Designing a minibinder for Mediator subunit 11

The target is Mediator of RNA polymerase II transcription subunit 11: MASSSAVERLQALESIEKEIAAVLQNAGLAVQELCKDKPNERQLDRHTGQFLKSLQDVESGLSQEINYLTQVATGQPHEGSSYSAQKETQMALHRVEHAKKRLADLNTVCTQGPQQ

The starting binder has 68 residues: MSRKEEIVDFIKEESISLLDGLVKNAEIIFELKKSNSPESKKELKKALEENEKRLDKLEKEIKKASKS

Predicted starting complex, target first:
Amino acid sequence: MASSSAVERLQALESIEKEIAAVLQNAGLAVQELCKDKPNERQLDRHTGQFLKSLQDVESGLSQEINYLTQVATGQPHEGSSYSAQKETQMALHRVEHAKKRLADLNTVCTQGPQQ
Amino acid sequence: MSRKEEIVDFIKEESISLLDGLVKNAEIIFELKKSNSPESKKELKKALEENEKRLDKLEKEIKKASKS
């Protein structure tokens, strides 16, 4: 009876997919504004801010999904493949943590201004 | 490993790859906000179009997995 866990993971990934769509929509609106002869700074700030927030939500959601898999893997590791599965999970966490740090750097620059 | 678990793993890996690409695009967007480079605009538009296609494929895979 392991199928309910896969369904819950698919629902969480579907929610993340919808957040990625919002990221792309706001990124597109930001690029569209940047292409204007006279970009509206307030509109650009709104689109880039919403883009950054949605992207942070995607990162957070993926971190939760990867952490869930880590807990399941350590609880019931498959013989012969448990080291490889743990390694791939740790590499996935590392990639998402790297993205989290880059997003934190962007958020700091955007909220404090570009003087540093 | 079941077919549904394989699809979940694929969707997870693709979502992480999209996240990494979107973070790179975020860095380019904020650089464009400062410098407004025409070359960076063209590169970013192309990258966003490719990410949209990857996302559309990902959405179809999620819906297919949810029906089975």

The site is a helical surface of the target, lined with hydrophobic residues such as L13, L24, F51, L62, V96 and L106 and flanked by charged ones such as D45, R95 and R102. The binder lays two helices along it. All structures and outcomes here are computed, and no experiment supports these estimates of interface quality. Each trial starts from the best design so far and is judged against it.

1. Binder L19 sits in the first helix against target V58, E59, L62, V96 and A99, while binder I62, in the second, rests on target E14 and E17. What does L19I+I62L do? The modelled interaction gets weaker, and the variant has no reliable placement on the target. Both changes only move a side-chain branch, so shape may matter, though either could be responsible.

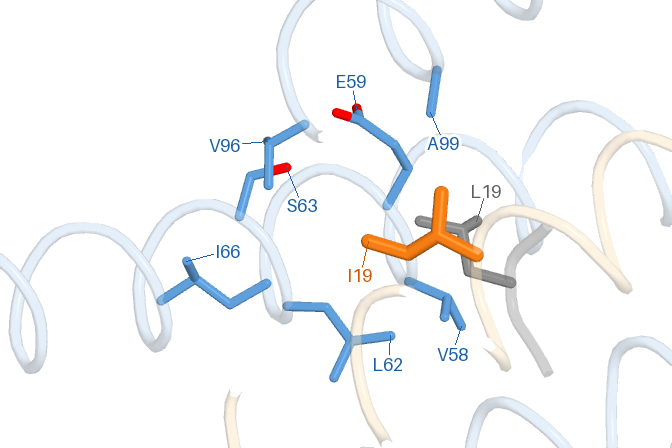
L19I is shown near target V58, L62, V96 and A99, with the old side chain gray, the new one orange and target residues blue. Only one of the repeated predictions is pictured each time, with dashes for its possible hydrogen bonds; the text follows the consensus of the predictions, so the two can differ.

2. How does L19N fare, putting a small amide where the binder's leucine meets target V58, L62 and V96? It weakens the modelled interaction and leaves the binder's position uncertain. Asparagine probably covers this greasy patch poorly, and burying its polar group is costly.

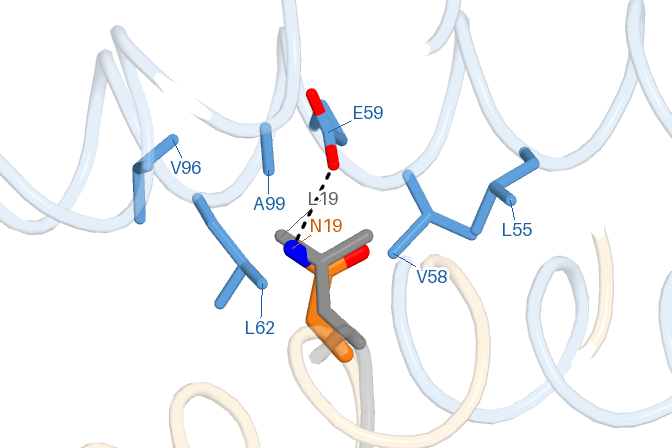
L19N is shown with target L55, V58, L62 and V96.

3. Binder A26, in the first helix, touches target F51. What happens when A26Y offers that ring an aromatic neighbor? The modelled interaction is weaker, with no dependable bound structure. A likely explanation is that the helix passes too close to the target here to accommodate a ring.

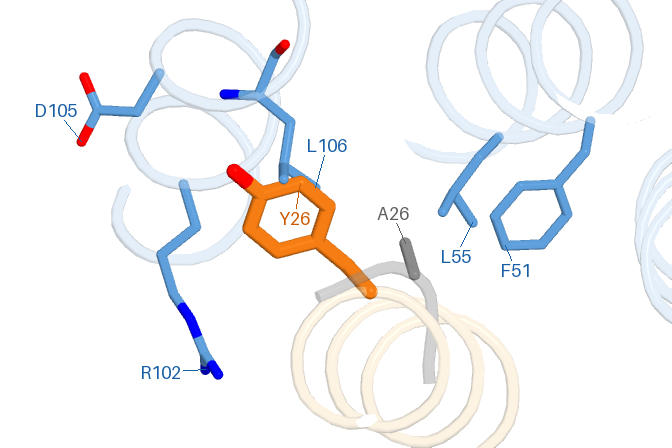
A26Y, laid onto the earlier design's pose, is shown with target F51, L55 and L106.

4. In the binder's second helix, K41 makes a hydrogen bond to the backbone of target L34. What follows from K41Y? The modelled interaction weakens, and no clear pose emerges. A rigid tyrosine may suit this edge of the site less well than a flexible lysine, but the contacts do not settle the cause.

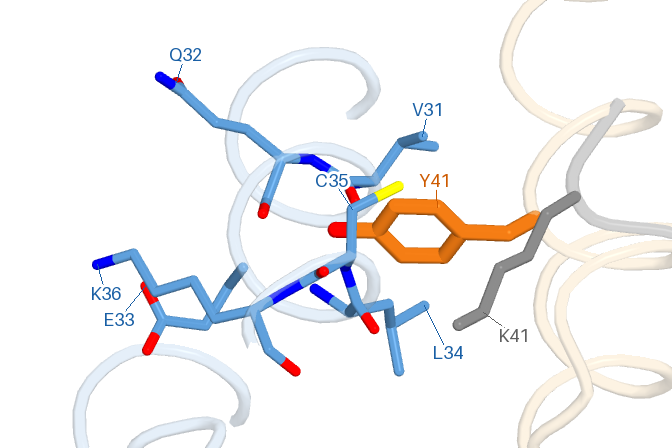
K41Y, laid onto the earlier design's pose, is shown with target V31, L34 and C35.

5. Binder E13 and E27 form salt bridges with target R95 and R102, respectively. What comes of E13K+E27N, which reverses one charge and removes the other? The result is a weaker modelled interaction and an uncertain pose. Both arginines lose an acidic partner, and R95 may now face a like charge. That plausibly explains the loss, although the two effects cannot be separated.

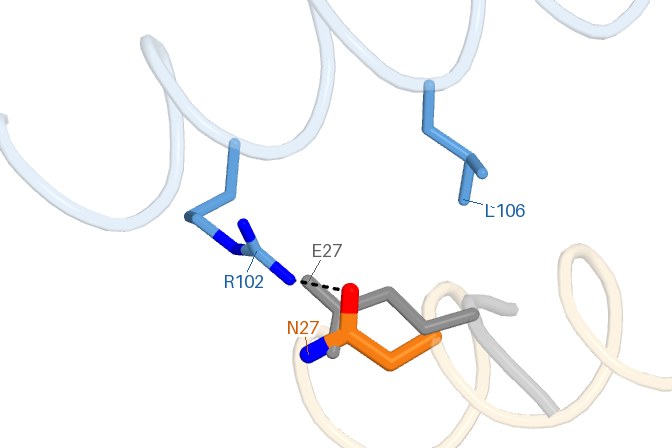
E27N is shown with target R102 and L106.

6. Binder L19 lies in the patch around target L62 and V96, and its neighbor D20 pairs with target R102. How does the longer pair in L19Y+D20E compare? The modelled interaction gets stronger, and both changes are carried forward. Binder Y19 keeps the leucine's partners and adds target L55, while E20 switches to target R95, lying against it and forming a salt bridge. Binder I16 also gains target L62, although binder K24 now sits near the like charge of target R102. Fuller coverage of the patch and the new charge pairing may each help, but neither change is tested alone.

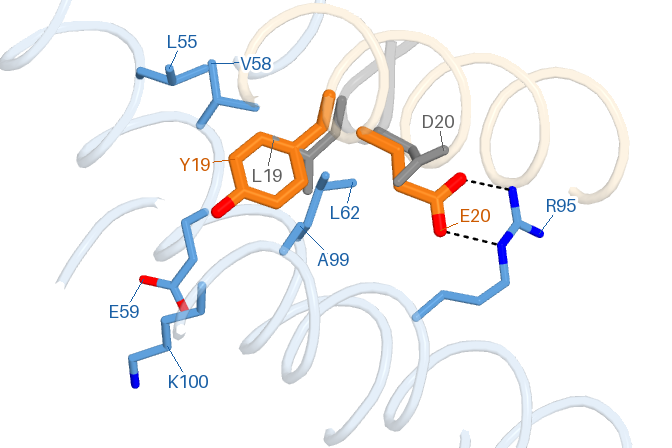
L19Y+D20E is shown with target L55, V58, L62, R95 and A99.

7. Early in the first helix, binder I11 leans on target L13. What is the effect of I11M, another hydrophobic side chain? A weaker modelled interaction results, and the binder cannot be placed with confidence. Methionine is unbranched and more flexible, so it may form a less well-defined contact than isoleucine does.

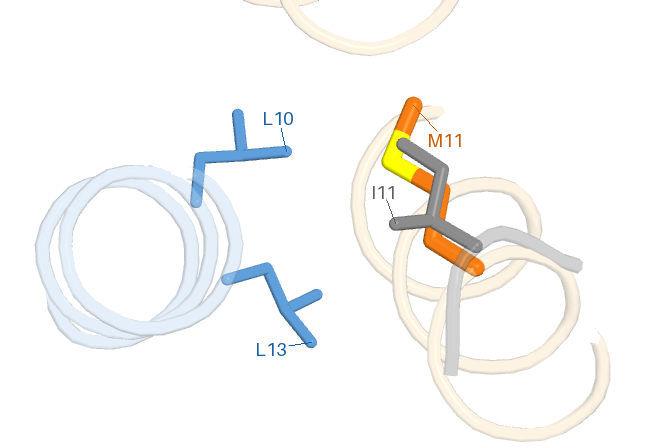
I11M is shown with target L10 and L13.

8. Binder I29 touches target A27 and F51. Does I29V, which removes a single carbon, make a difference? The modelled interaction gets much weaker, and the pose becomes unreliable. Valine may be too short to fill the space beside those residues, though the contacts alone do not explain so large a drop.

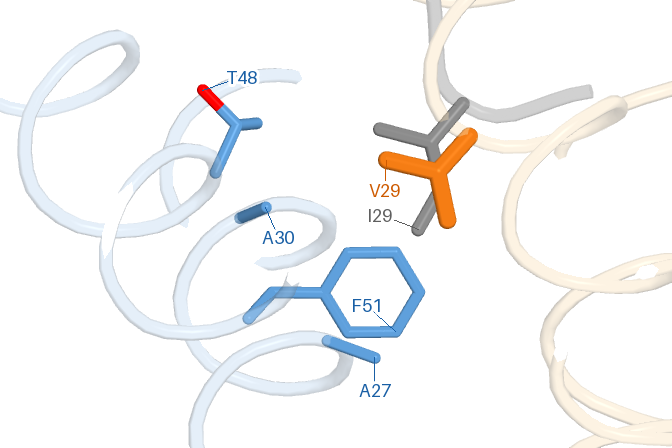
I29V is shown with target A27, A30, T48 and F51.

9. Binder I16 nestles against target L62, R95 and V96, and binder E27 lies along target R102 in a salt bridge. Where does I16Y+E27K lead? To a much weaker modelled interaction, without a trustworthy pose. The ring may crowd the space that isoleucine fills, and the lysine may repel the arginine. Either or both could account for the result.

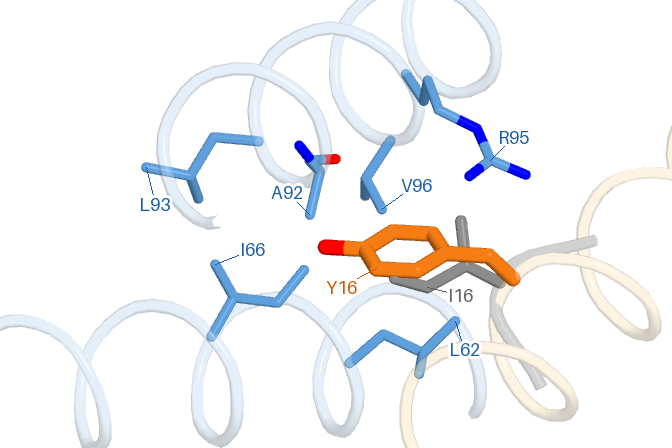
I16Y, laid onto the earlier design's pose, is shown with target L62, A92, R95 and V96.

10. The methyl group of binder A26 rests on target F51. What happens when A26G takes it away? The modelled interaction gets much stronger, and the change is kept. G26 only grazes target F51 and L106, but other binder residues gain: Y19 makes a hydrogen bond to the backbone of target K100, E27 reaches target L106, and K24 is no longer close to target R102. Glycine usually costs helix stability, yet here it seems to let the whole helix settle more snugly.

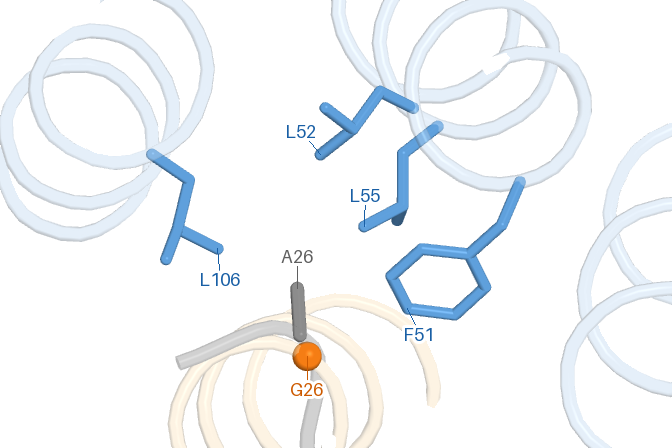
A26G is shown with target F51, L52, L55 and L106.

11. Binder G26 makes only faint contact with target F51 and L106. What does a leucine do there, in G26L? It makes the modelled interaction much weaker. Binder L26 does contact target F51, L52, L55 and L106, and binder L22 gains F51. However, binder V23 loses target R102, binder I29 loses target A27, and binder F30 loses target L52. The leucine probably acts as a wedge, gaining contacts for itself while displacing its neighbors.

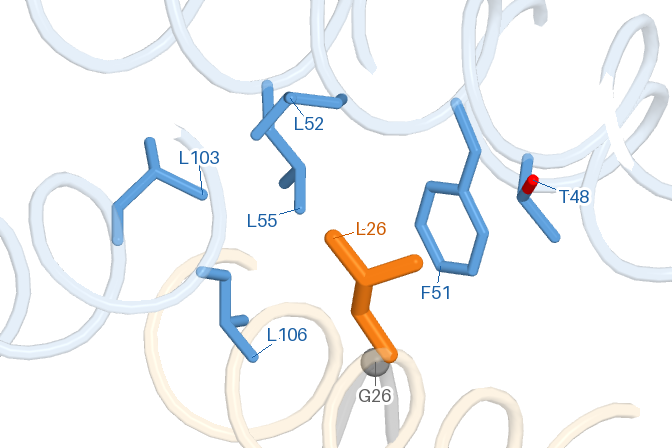
G26L is shown with target F51, L52, L55 and L106.

12. Binder K12, in the first helix, lies against target L13 and L69. How does K12F, trading its charged chain for a ring, turn out? The modelled interaction strengthens, and F12 joins the best design so far. It retains both leucines and adds target L62, E65, I66 and A92, which suggests a mostly hydrophobic hollow that lysine fills poorly. Nearby, binder V8 touches target R9 and binder D9 forms a salt bridge with it. The gain comes even though binder K41 loses its hydrogen bond to target L34 and binder K24 again approaches target R102.

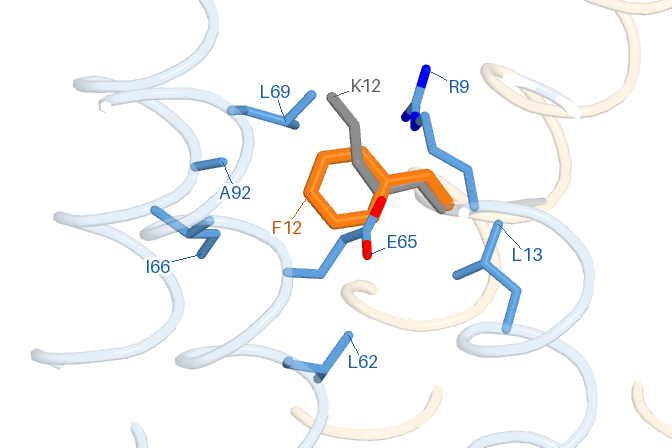
K12F is shown with target L13, L62, I66, L69 and A92.

13. Binder I16 now touches target L62, A92, R95 and V96, while binder E27 pairs with target R102 and touches L106. What is the result of I16T+E27L? The modelled interaction is much weaker, with no settled binding position. Threonine brings less hydrophobic surface, and leucine cannot form the salt bridge. Both are plausible costs, and their shares are unknown.

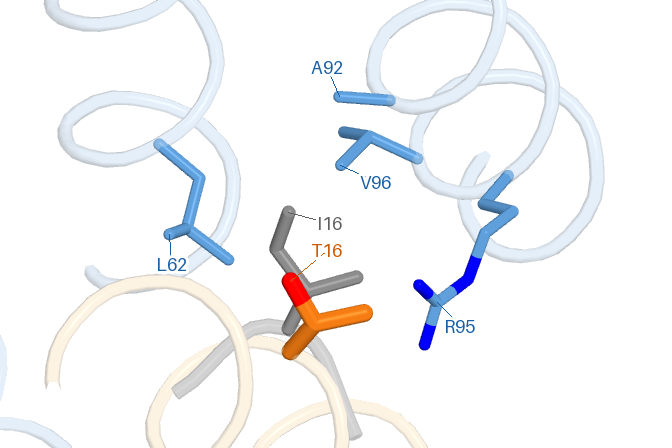
I16T, laid onto the earlier design's pose, is shown with target L62, A92, R95 and V96.

14. Near the end of the first helix, binder K33 touches target L44 and T48 and forms a salt bridge with target D45. What does K33R change? The modelled interaction stays about the same, so lysine remains. Arginine keeps L44 and D45, adds a salt bridge to target E41 and makes a hydrogen bond to T48. Such extra polar contacts may be worth little where water competes for them.

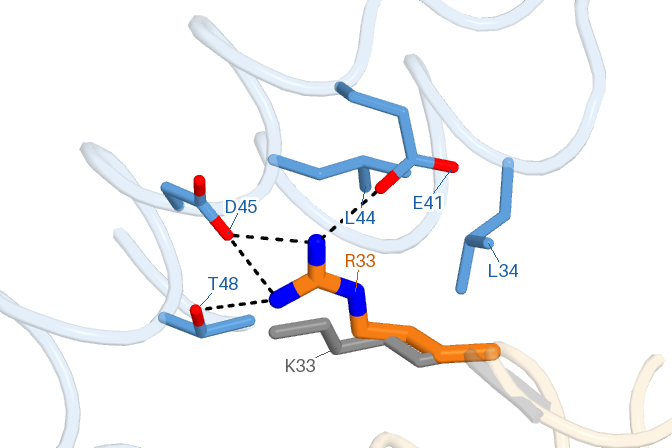
K33R is shown with target E41, L44, D45 and T48.

15. Binder L18 rests on target I20, and binder G26 just brushes target F51 and L106. How does L18K+G26Y perform? The modelled interaction gets much weaker, and no convincing pose is found. Crowding by tyrosine would agree with the earlier results at binder position 26, but placing a charge beside target I20 may also contribute.

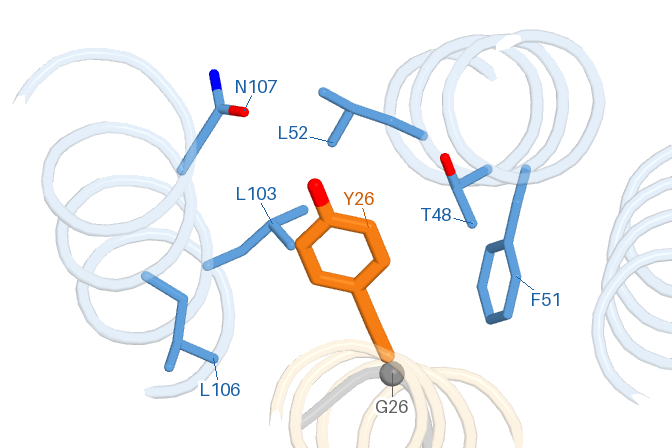
G26Y is shown with target F51, L52, L103 and L106.

16. Binder I29 sits against target A27 and F51. What about I29L, which keeps its size and moves its branch? The modelled interaction is essentially unchanged, and isoleucine stays. Leucine holds on to target F51 and exchanges A27 for A30 and T48. Together with the valine result, this suggests that sufficient hydrophobic bulk matters more here than exact branching.

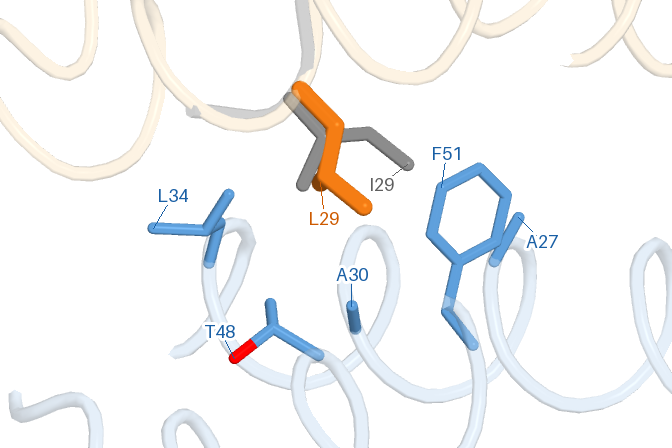
I29L is shown with target A27, A30, T48 and F51.

The best design overall comes from trial 12 and carries K12F+L19Y+D20E+A26G. Its interface is confidently predicted, and its modelled interaction is much stronger than that of the starting binder.

Its sequence is: MSRKEEIVDFIFEESISLYEGLVKNGEIIFELKKSNSPESKKELKKALEENEKRLDKLEKEIKKASKS

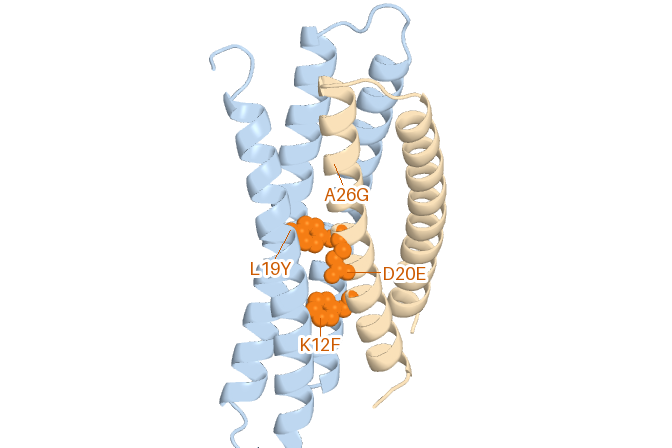
The final complex is shown with the target pale blue, the binder pale orange and the side chains that differ from the start as orange spheres.

For this target, the predictions favor a first helix that is bulky where the surface has room and minimal where it comes close. They favor phenylalanine at binder position 12, among target L13, I66 and L69, and tyrosine at binder 19, near target L55, L62 and V96, the latter tested only together with E20. At binder 26, opposite target F51, glycine does best. Binder 11 prefers isoleucine to methionine, and binder 29 accepts isoleucine or leucine. Binder I16 and L18 also appear worth keeping, though they are changed only alongside other residues. The second helix contributes binder L44, L48 and L55, which go untested, along the target stretch from E17 to V31.

Around this hydrophobic core, the predictions favor complementary charges: binder E13 and E20 toward target R95, binder E27 toward target R102, and lysine or arginine at binder 33 toward target D45. The support for these acids comes only from paired changes. On the binder, the predictions argue against bulk at 26, asparagine at 19, valine at 29 and tyrosine at 41, and more tentatively against removing the acids that face the target's arginines.